Q: The target is the antitoxin Xre/MbcA/ParS-like toxin-binding domain-containing protein from the Bacteroidota/Chlorobiota group.

Target sequence: MIRATASDSLILRDVPGHINDSEILSFLYTKDVNWQHVNAIKTLTDFNDDIISDWLNVTVKTFREYKKPQTTFKENVKEQVLLLLSLIKHGITVFGSVDEFEQWLNQKNFYFDNKSPNSFLNTITGIRFVDDRLTAMEYGDNV

Starting minibinder: MTPEEERNLRESLRLLATSELVLDELERQPTEDSRELIESLGAFVELFRIAFDNADQVSAEEMAALRRRARRFLRAGFRQIARDRRARQ

Folding the sequences together gives this model.
Amino acid sequence: MIRATASDSLILRDVPGHINDSEILSFLYTKDVNWQHVNAIKTLTDFNDDIISDWLNVTVKTFREYKKPQTTFKENVKEQVLLLLSLIKHGITVFGSVDEFEQWLNQKNFYFDNKSPNSFLNTITGIRFVDDRLTAMEYGDNV
Amino acid sequence: MTPEEERNLRESLRLLATSELVLDELERQPTEDSRELIESLGAFVELFRIAFDNADQVSAEEMAALRRRARRFLRAGFRQIARDRRARQ
């Protein structure tokens, strides 16, 4: 039996929504990014290993090895996980619903060249582009 | 543990995590309108966390009631976040 613990809550608290460049650098130099952060994503959402590994540009096999306690993430993976968790927190607060945010991520969208926003989450630039759109929506912008 | 019990436990965890996310967002920029909600949600999150950590000592009916309260708090919290954001425009 896997018990959820207060550590998931602390991970969520440490990672701000809509994280900026200086906050990313500070976080990466002062704190670790590890499987607990991936677990936070999986706790908040219904995204499976296939989807998350695709975002991280690794095979599902490599992704599942990250669960091992001895495994250290490569730095680019640490940054991507941090940005993804921050994006998810931001999106949930914009939509007021985890389910509506997940639906939006999966729907084709004019602002994303008629692709789904989730198809942009495998690059740093794509994550930021999606996050910038979430910020625009906070101020009442449509879509 | 039965499949139903696993689903309920996962749902409780998701509601607790989301409640803490909402509380953190409200506390980042508290307003005069949000102070009572922050206080009551904060007290509720503490209660819910204790119950979740001791789920083997909490009846299924009590956990279900906590999940229903969490959903009501989340609705109010997200509504408050939206109001606060509009006021900053």

A: All structures and binding outcomes here are computed predictions, not measurements.

Q: Would one expect the binder to hold the target less well with Leu21Trp?

A: Yes, far weaker binding is predicted. Leu21, in helix 1, rests against the target's Leu44, Lys89 and Ile92. Tryptophan also reaches target Leu12, but the binder shifts and its Arg85 loses a hydrogen bond to target Thr93. The ring is probably too bulky.

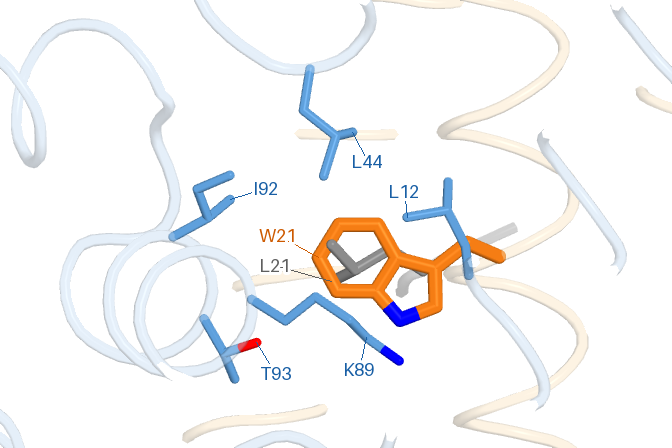
Leu21Trp, with the old side chain gray, the new one orange, and target Leu12, Leu44, Lys89 and Ile92 blue. In every panel, a dashed line is a polar contact in that particular model; some don't hold up in repeat predictions, and the text doesn't count them.

Q: Does Phe78Leu lose or gain predicted affinity?

A: It loses a great deal of predicted affinity. Phe78, in helix 3, covers the target's Ile92, Thr93 and Gly96. Leucine keeps only Gly96, apparently too small to span this patch.

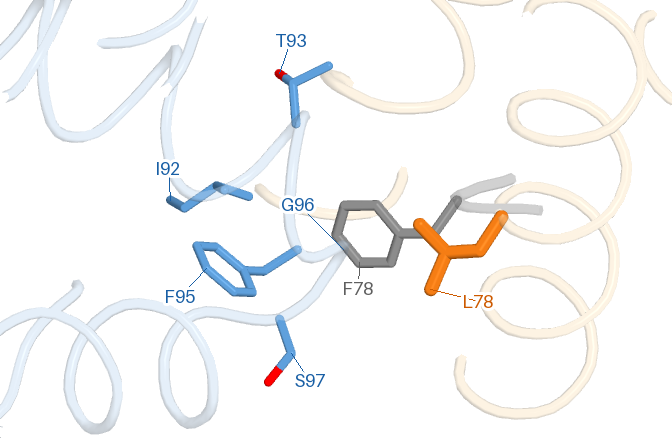
Phe78Leu beside target Ile92, Thr93 and Gly96.

Q: What does Asp53Tyr do to the modelled strength of the complex?

A: Nothing notable is predicted, so Asp53 stays. This helix 2 aspartate only grazes the target. Tyrosine lies against target Thr5 and Ala6 and hydrogen-bonds to the latter's backbone, but binder Asp24 leaves target Arg13, perhaps offsetting the gain.

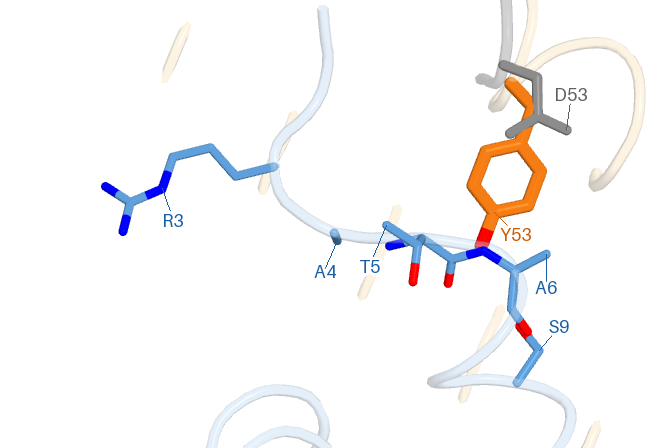
Asp53Tyr near target Ala4, Thr5 and Ala6.

Q: Could Arg14Tyr give the binder a tighter predicted hold?

A: No, the modelled hold is far looser. Arg14, in helix 1, forms a salt bridge with target Asp46 and a hydrogen bond to the backbone of target Thr45. Tyrosine removes the charge, and the variant cannot be placed reliably.

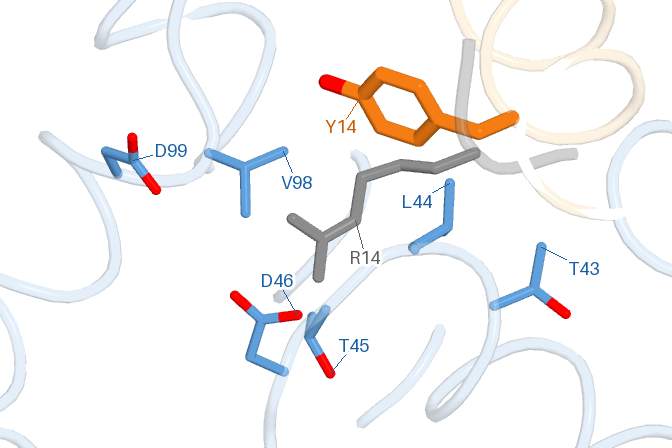
Arg14Tyr with target Thr45, Asp46 and Asp99.

Q: Verdict on Arg14Leu?

A: Strongly detrimental in the prediction, again with an uncertain binding position. Leucine can replace neither of arginine's polar contacts, which suggests that this site needs a positive charge.

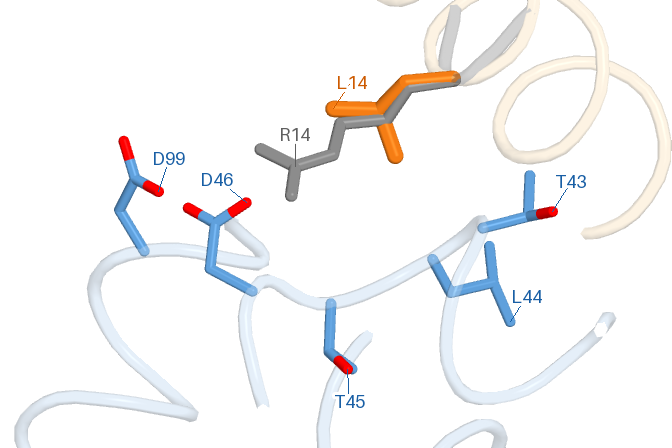
Arg14Leu, laid onto the earlier design's pose, near target Thr45 and Asp46.

Q: Is weaker binding expected with Phe78Arg?

A: Yes, weaker binding is predicted. Arginine keeps target Gly96 and pairs with target Glu100, but gives up the target's Ile92 and Thr93 as the binder shifts. A salt bridge seems a poor exchange for the ring's packing.

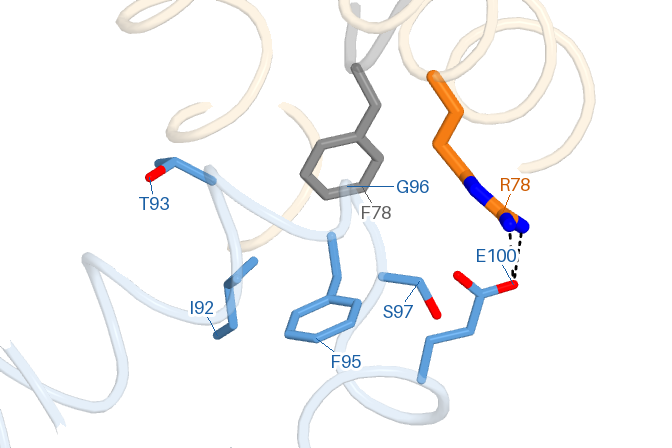
Phe78Arg with target Ile92, Gly96 and Glu100.

Q: Is computed affinity lost or gained with Leu13Phe?

A: A loss is predicted. Leu13, in helix 1, touches the target's Ala4 and Thr43. Phenylalanine trades Ala4 for target Asp8, while binder Leu21 parts from target Leu44. The larger side chain may unsettle the helix's fit.

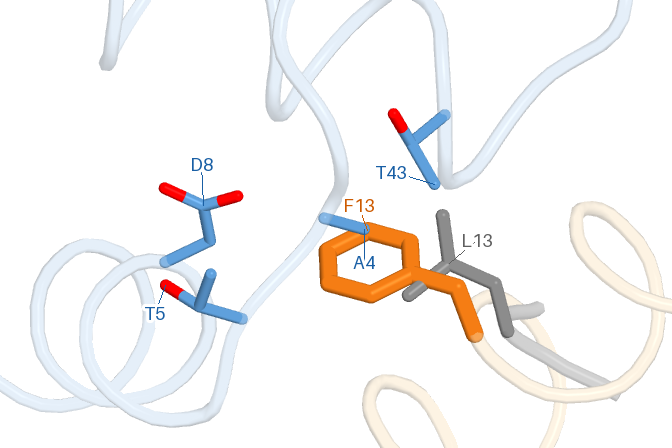
Leu13Phe among target Ala4, Asp8 and Thr43.

Q: How does Arg14Lys affect the complex?

A: It strengthens the modelled complex and enters the working design. Lysine keeps the salt bridge to target Asp46 and exchanges the backbone hydrogen bond for contact with target Val98. The same charge on a slimmer side chain plausibly fits better.

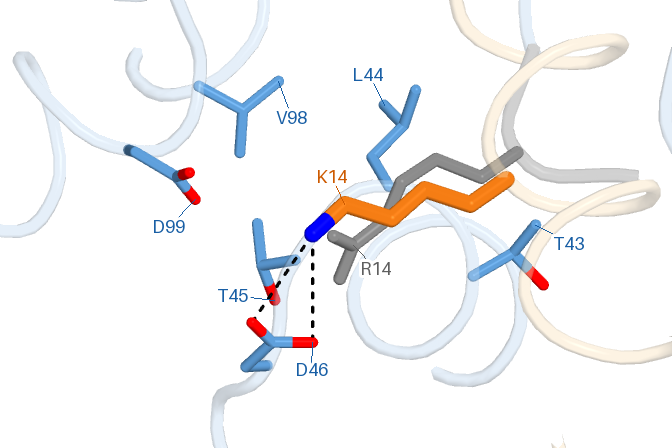
Arg14Lys beside target Thr45, Asp46 and Val98.

Q: Could Phe78Ile tighten the modelled hold?

A: No, a far looser hold than the working design's is expected. Isoleucine retains the target's Thr93 and Gly96 but misses Ile92, and binder Arg85 loses its hydrogen bond to the Thr93 backbone. Hydrophobicity alone seems insufficient here.

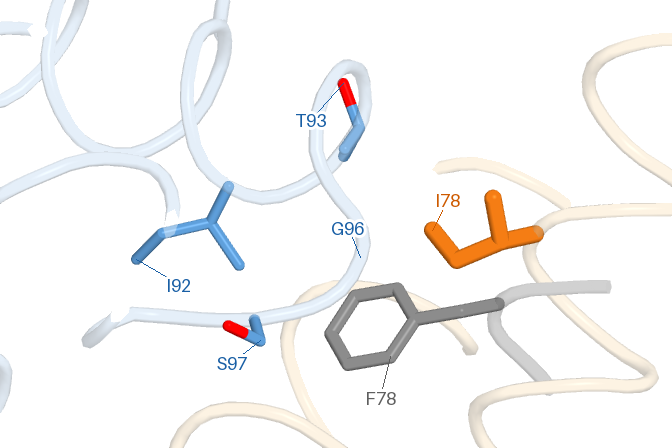
Phe78Ile against target Ile92, Thr93 and Gly96.

Q: Verdict on Leu21Ile?

A: It is predicted to be beneficial, and joins Lys14 in the working design. Isoleucine touches the same target residues, Leu44, Lys89 and Ile92. Nearby, binder Ala17 now meets target Leu44, and binder Glu20 pairs with target Arg13. The different branching may seat helix 1 more snugly.

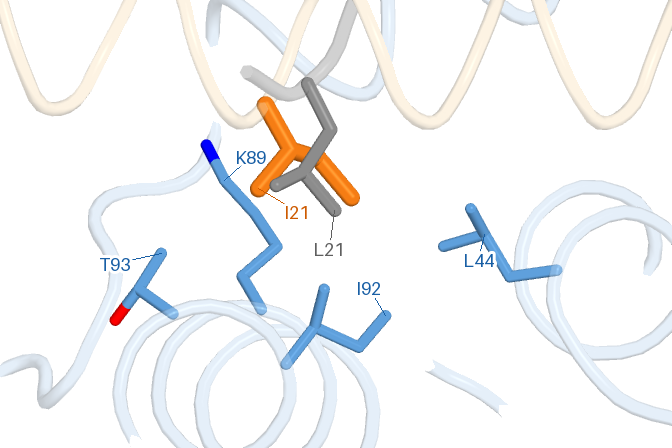
Leu21Ile with target Leu44, Lys89 and Ile92.

Q: Would one expect Ala17Val to bind less well than the working design?

A: Yes, far weaker binding is expected. Valine keeps alanine's contact with target Leu44 and adds the target's Ser9 and Leu12, but binder Glu27 loses its salt bridge to target Arg13. The added contacts may reflect crowding where helix 1 lies close to the target.

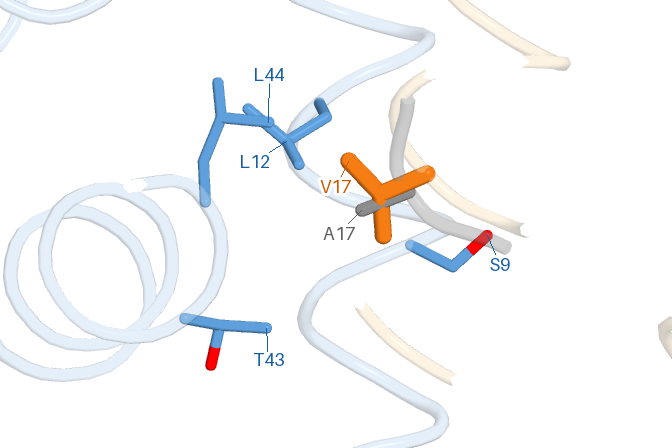
Ala17Val among target Ser9, Leu12 and Leu44.

Q: Does Leu13Tyr together with Phe78His lose or gain computed affinity?

A: The pair loses predicted affinity. Tyr13 preserves contact with the target's Ala4 and Thr43. His78 touches the target's Phe95 and Gly96 and hydrogen-bonds to its Val94 backbone, but leaves Ile92. Binder Ala17 and Ile21 also lose target Leu44. Neither substitution can be blamed alone.

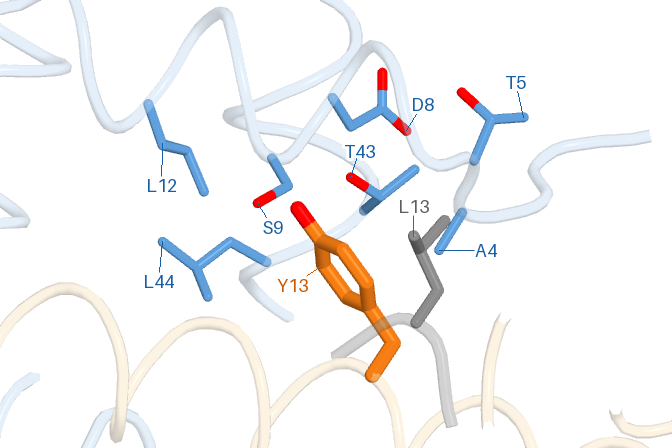
Leu13Tyr near target Ala4, Thr43 and Leu44.

Q: What does Arg85Pro do to the complex?

A: It greatly weakens predicted binding. Arg85, in helix 3, hydrogen-bonds to the side chain and backbone of target Thr93 and forms a salt bridge with target Glu138. Proline hardly reaches the target and may also distort the helix.

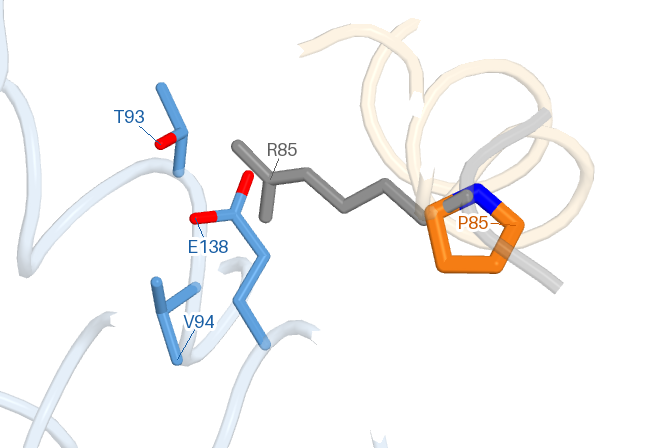
Arg85Pro beside target Thr93, Val94 and Glu138.

Q: Could Phe78Met give a tighter predicted hold?

A: No, the computed hold is looser. In the working design, Phe78 lies on the target's Ile92 and Gly96. Methionine keeps only Gly96, and binder Ile21 loses target Leu44. A flexible chain apparently cannot stand in for the flat ring.

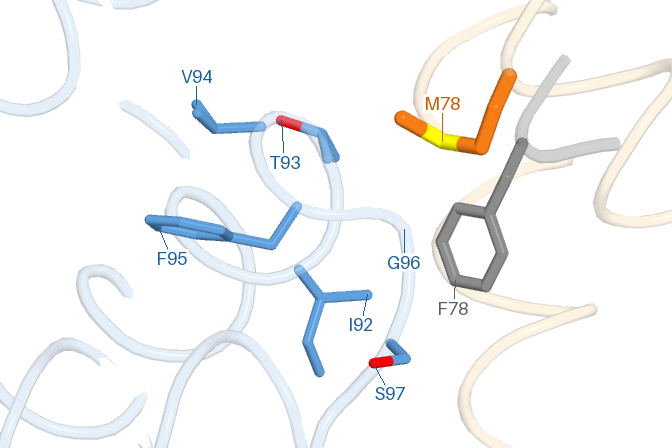
Phe78Met with target Ile92 and Gly96.

Q: Verdict on Glu20Ile?

A: Beneficial in the prediction, so the working design takes it. This helix 1 position still rests against the target's Ser9 and Arg13, though its salt bridge to Arg13 goes. Nonpolar packing may suit the spot better, and binder Arg49 no longer sits near the like charge of target Arg13.

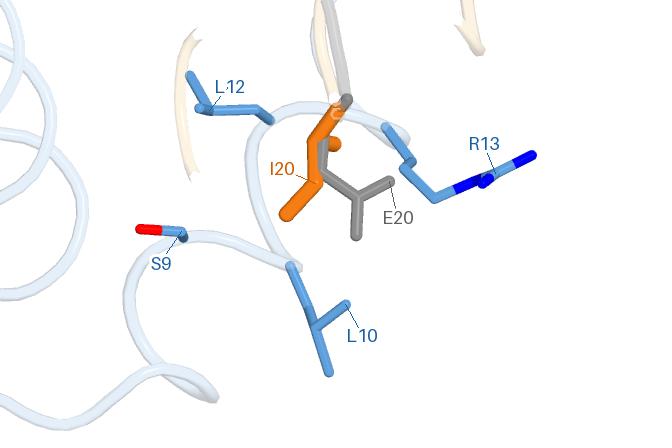
Glu20Ile against target Ser9, Leu10 and Arg13.

Q: Is weaker binding predicted with Glu25Asn?

A: No, comparable binding is expected, and Glu25 stays. Either side chain reaches from helix 1 to target Thr93, so the charge seems dispensable. Gains and losses elsewhere appear to cancel.

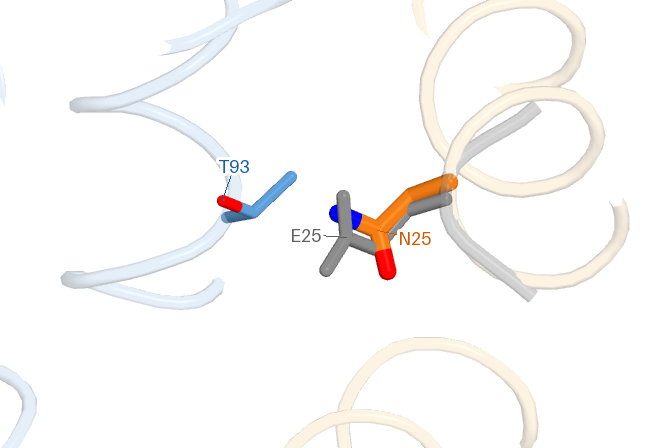
Glu25Asn beside target Thr93.

Q: Does Asp24Tyr lose or gain modelled affinity?

A: It is predicted to lose affinity. Asp24, in helix 1, forms a salt bridge with target Lys89. Tyrosine instead leans on target Arg13, which probably does not repay the lost charge pairing.

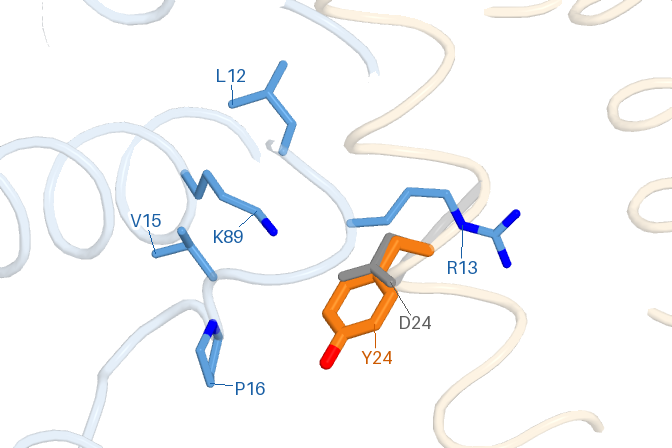
Asp24Tyr with target Arg13 and Lys89.

Q: What do Phe78Thr and Arg85Gln together do to the complex?

A: They greatly weaken the modelled complex. Thr78 only skims the patch around target Ile92 and Gly96. Gln85 hydrogen-bonds to target Tyr139 but abandons the target's Thr93 and Glu138. Both sites change at once, so their shares of the loss are unknown.

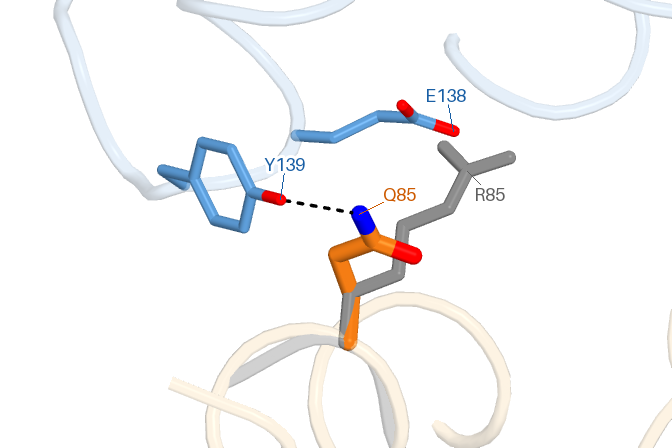
Arg85Gln near target Glu138 and Tyr139, with the old binder laid onto the new pose.

Q: Could Arg35Ala with Phe52Leu tighten the computed hold?

A: Yes, a tighter hold is predicted, and both helix 2 substitutions are kept. Position 35 has no consistent target contact before or after. Phe52 rests on the target's Thr5 and Ala6, whereas leucine merely brushes Ala6, which binder Leu13 now touches. These contacts do not explain the gain, and neither substitution can be credited alone.

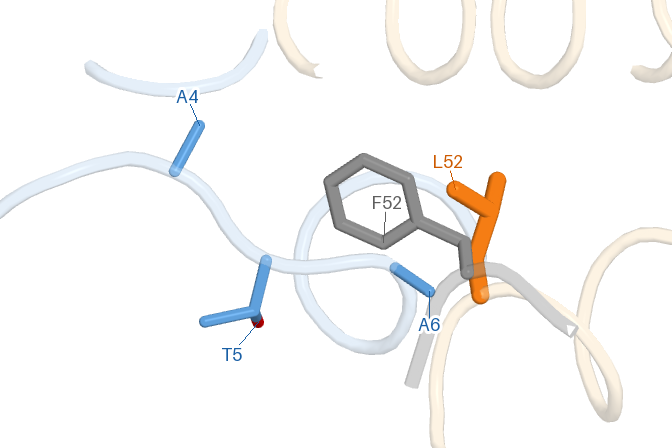
Phe52Leu beside target Ala4, Thr5 and Ala6.

Q: Which design ranks highest overall?

A: The one carrying Arg14Lys, Glu20Ile, Leu21Ile, Arg35Ala and Phe52Leu. It is predicted to bind far better than the start, with a confidently modelled interface.

Its sequence: MTPEEERNLRESLKLLATSIIVLDELERQPTEDSAELIESLGAFVELFRIALDNADQVSAEEMAALRRRARRFLRAGFRQIARDRRARQ

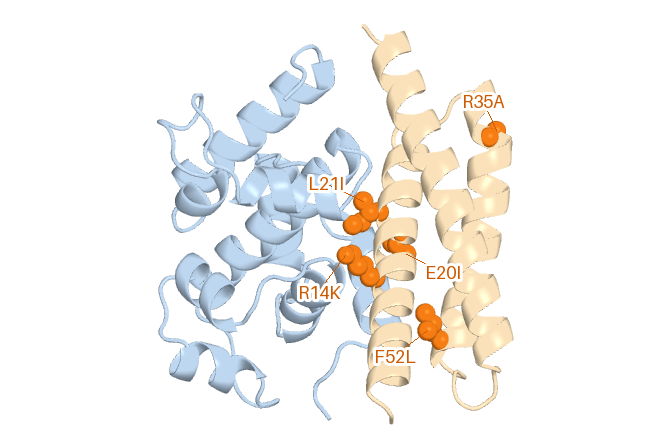
The whole final complex, target pale blue and binder pale orange, with side chains that differ from the start as orange spheres.

Q: What does this target want from a binder?

A: The predictions favor compact nonpolar side chains along helix 1: leucine at 13, alanine at 17 against target Leu44, isoleucine at 20 against target Ser9 and Arg13, and isoleucine at 21 against target Leu44 and Ile92. Complementary charges flank them. Binder Lys14 faces the target's acidic Asp46 and Asp99, pairing with Asp99 in the final design, while binder Asp24 and Glu27 meet the basic patch of target Arg13 and Lys89.

On helix 3, they favor phenylalanine at 78, where every replacement tried loses its packing against target Ile92, and arginine at 85 to engage target Thr93 and Glu138. Binder positions 25 and 53 look more tolerant. The predictions argue against extra bulk at 13, 17 or 21, against uncharged residues at 14 or 24, and against proline at 85.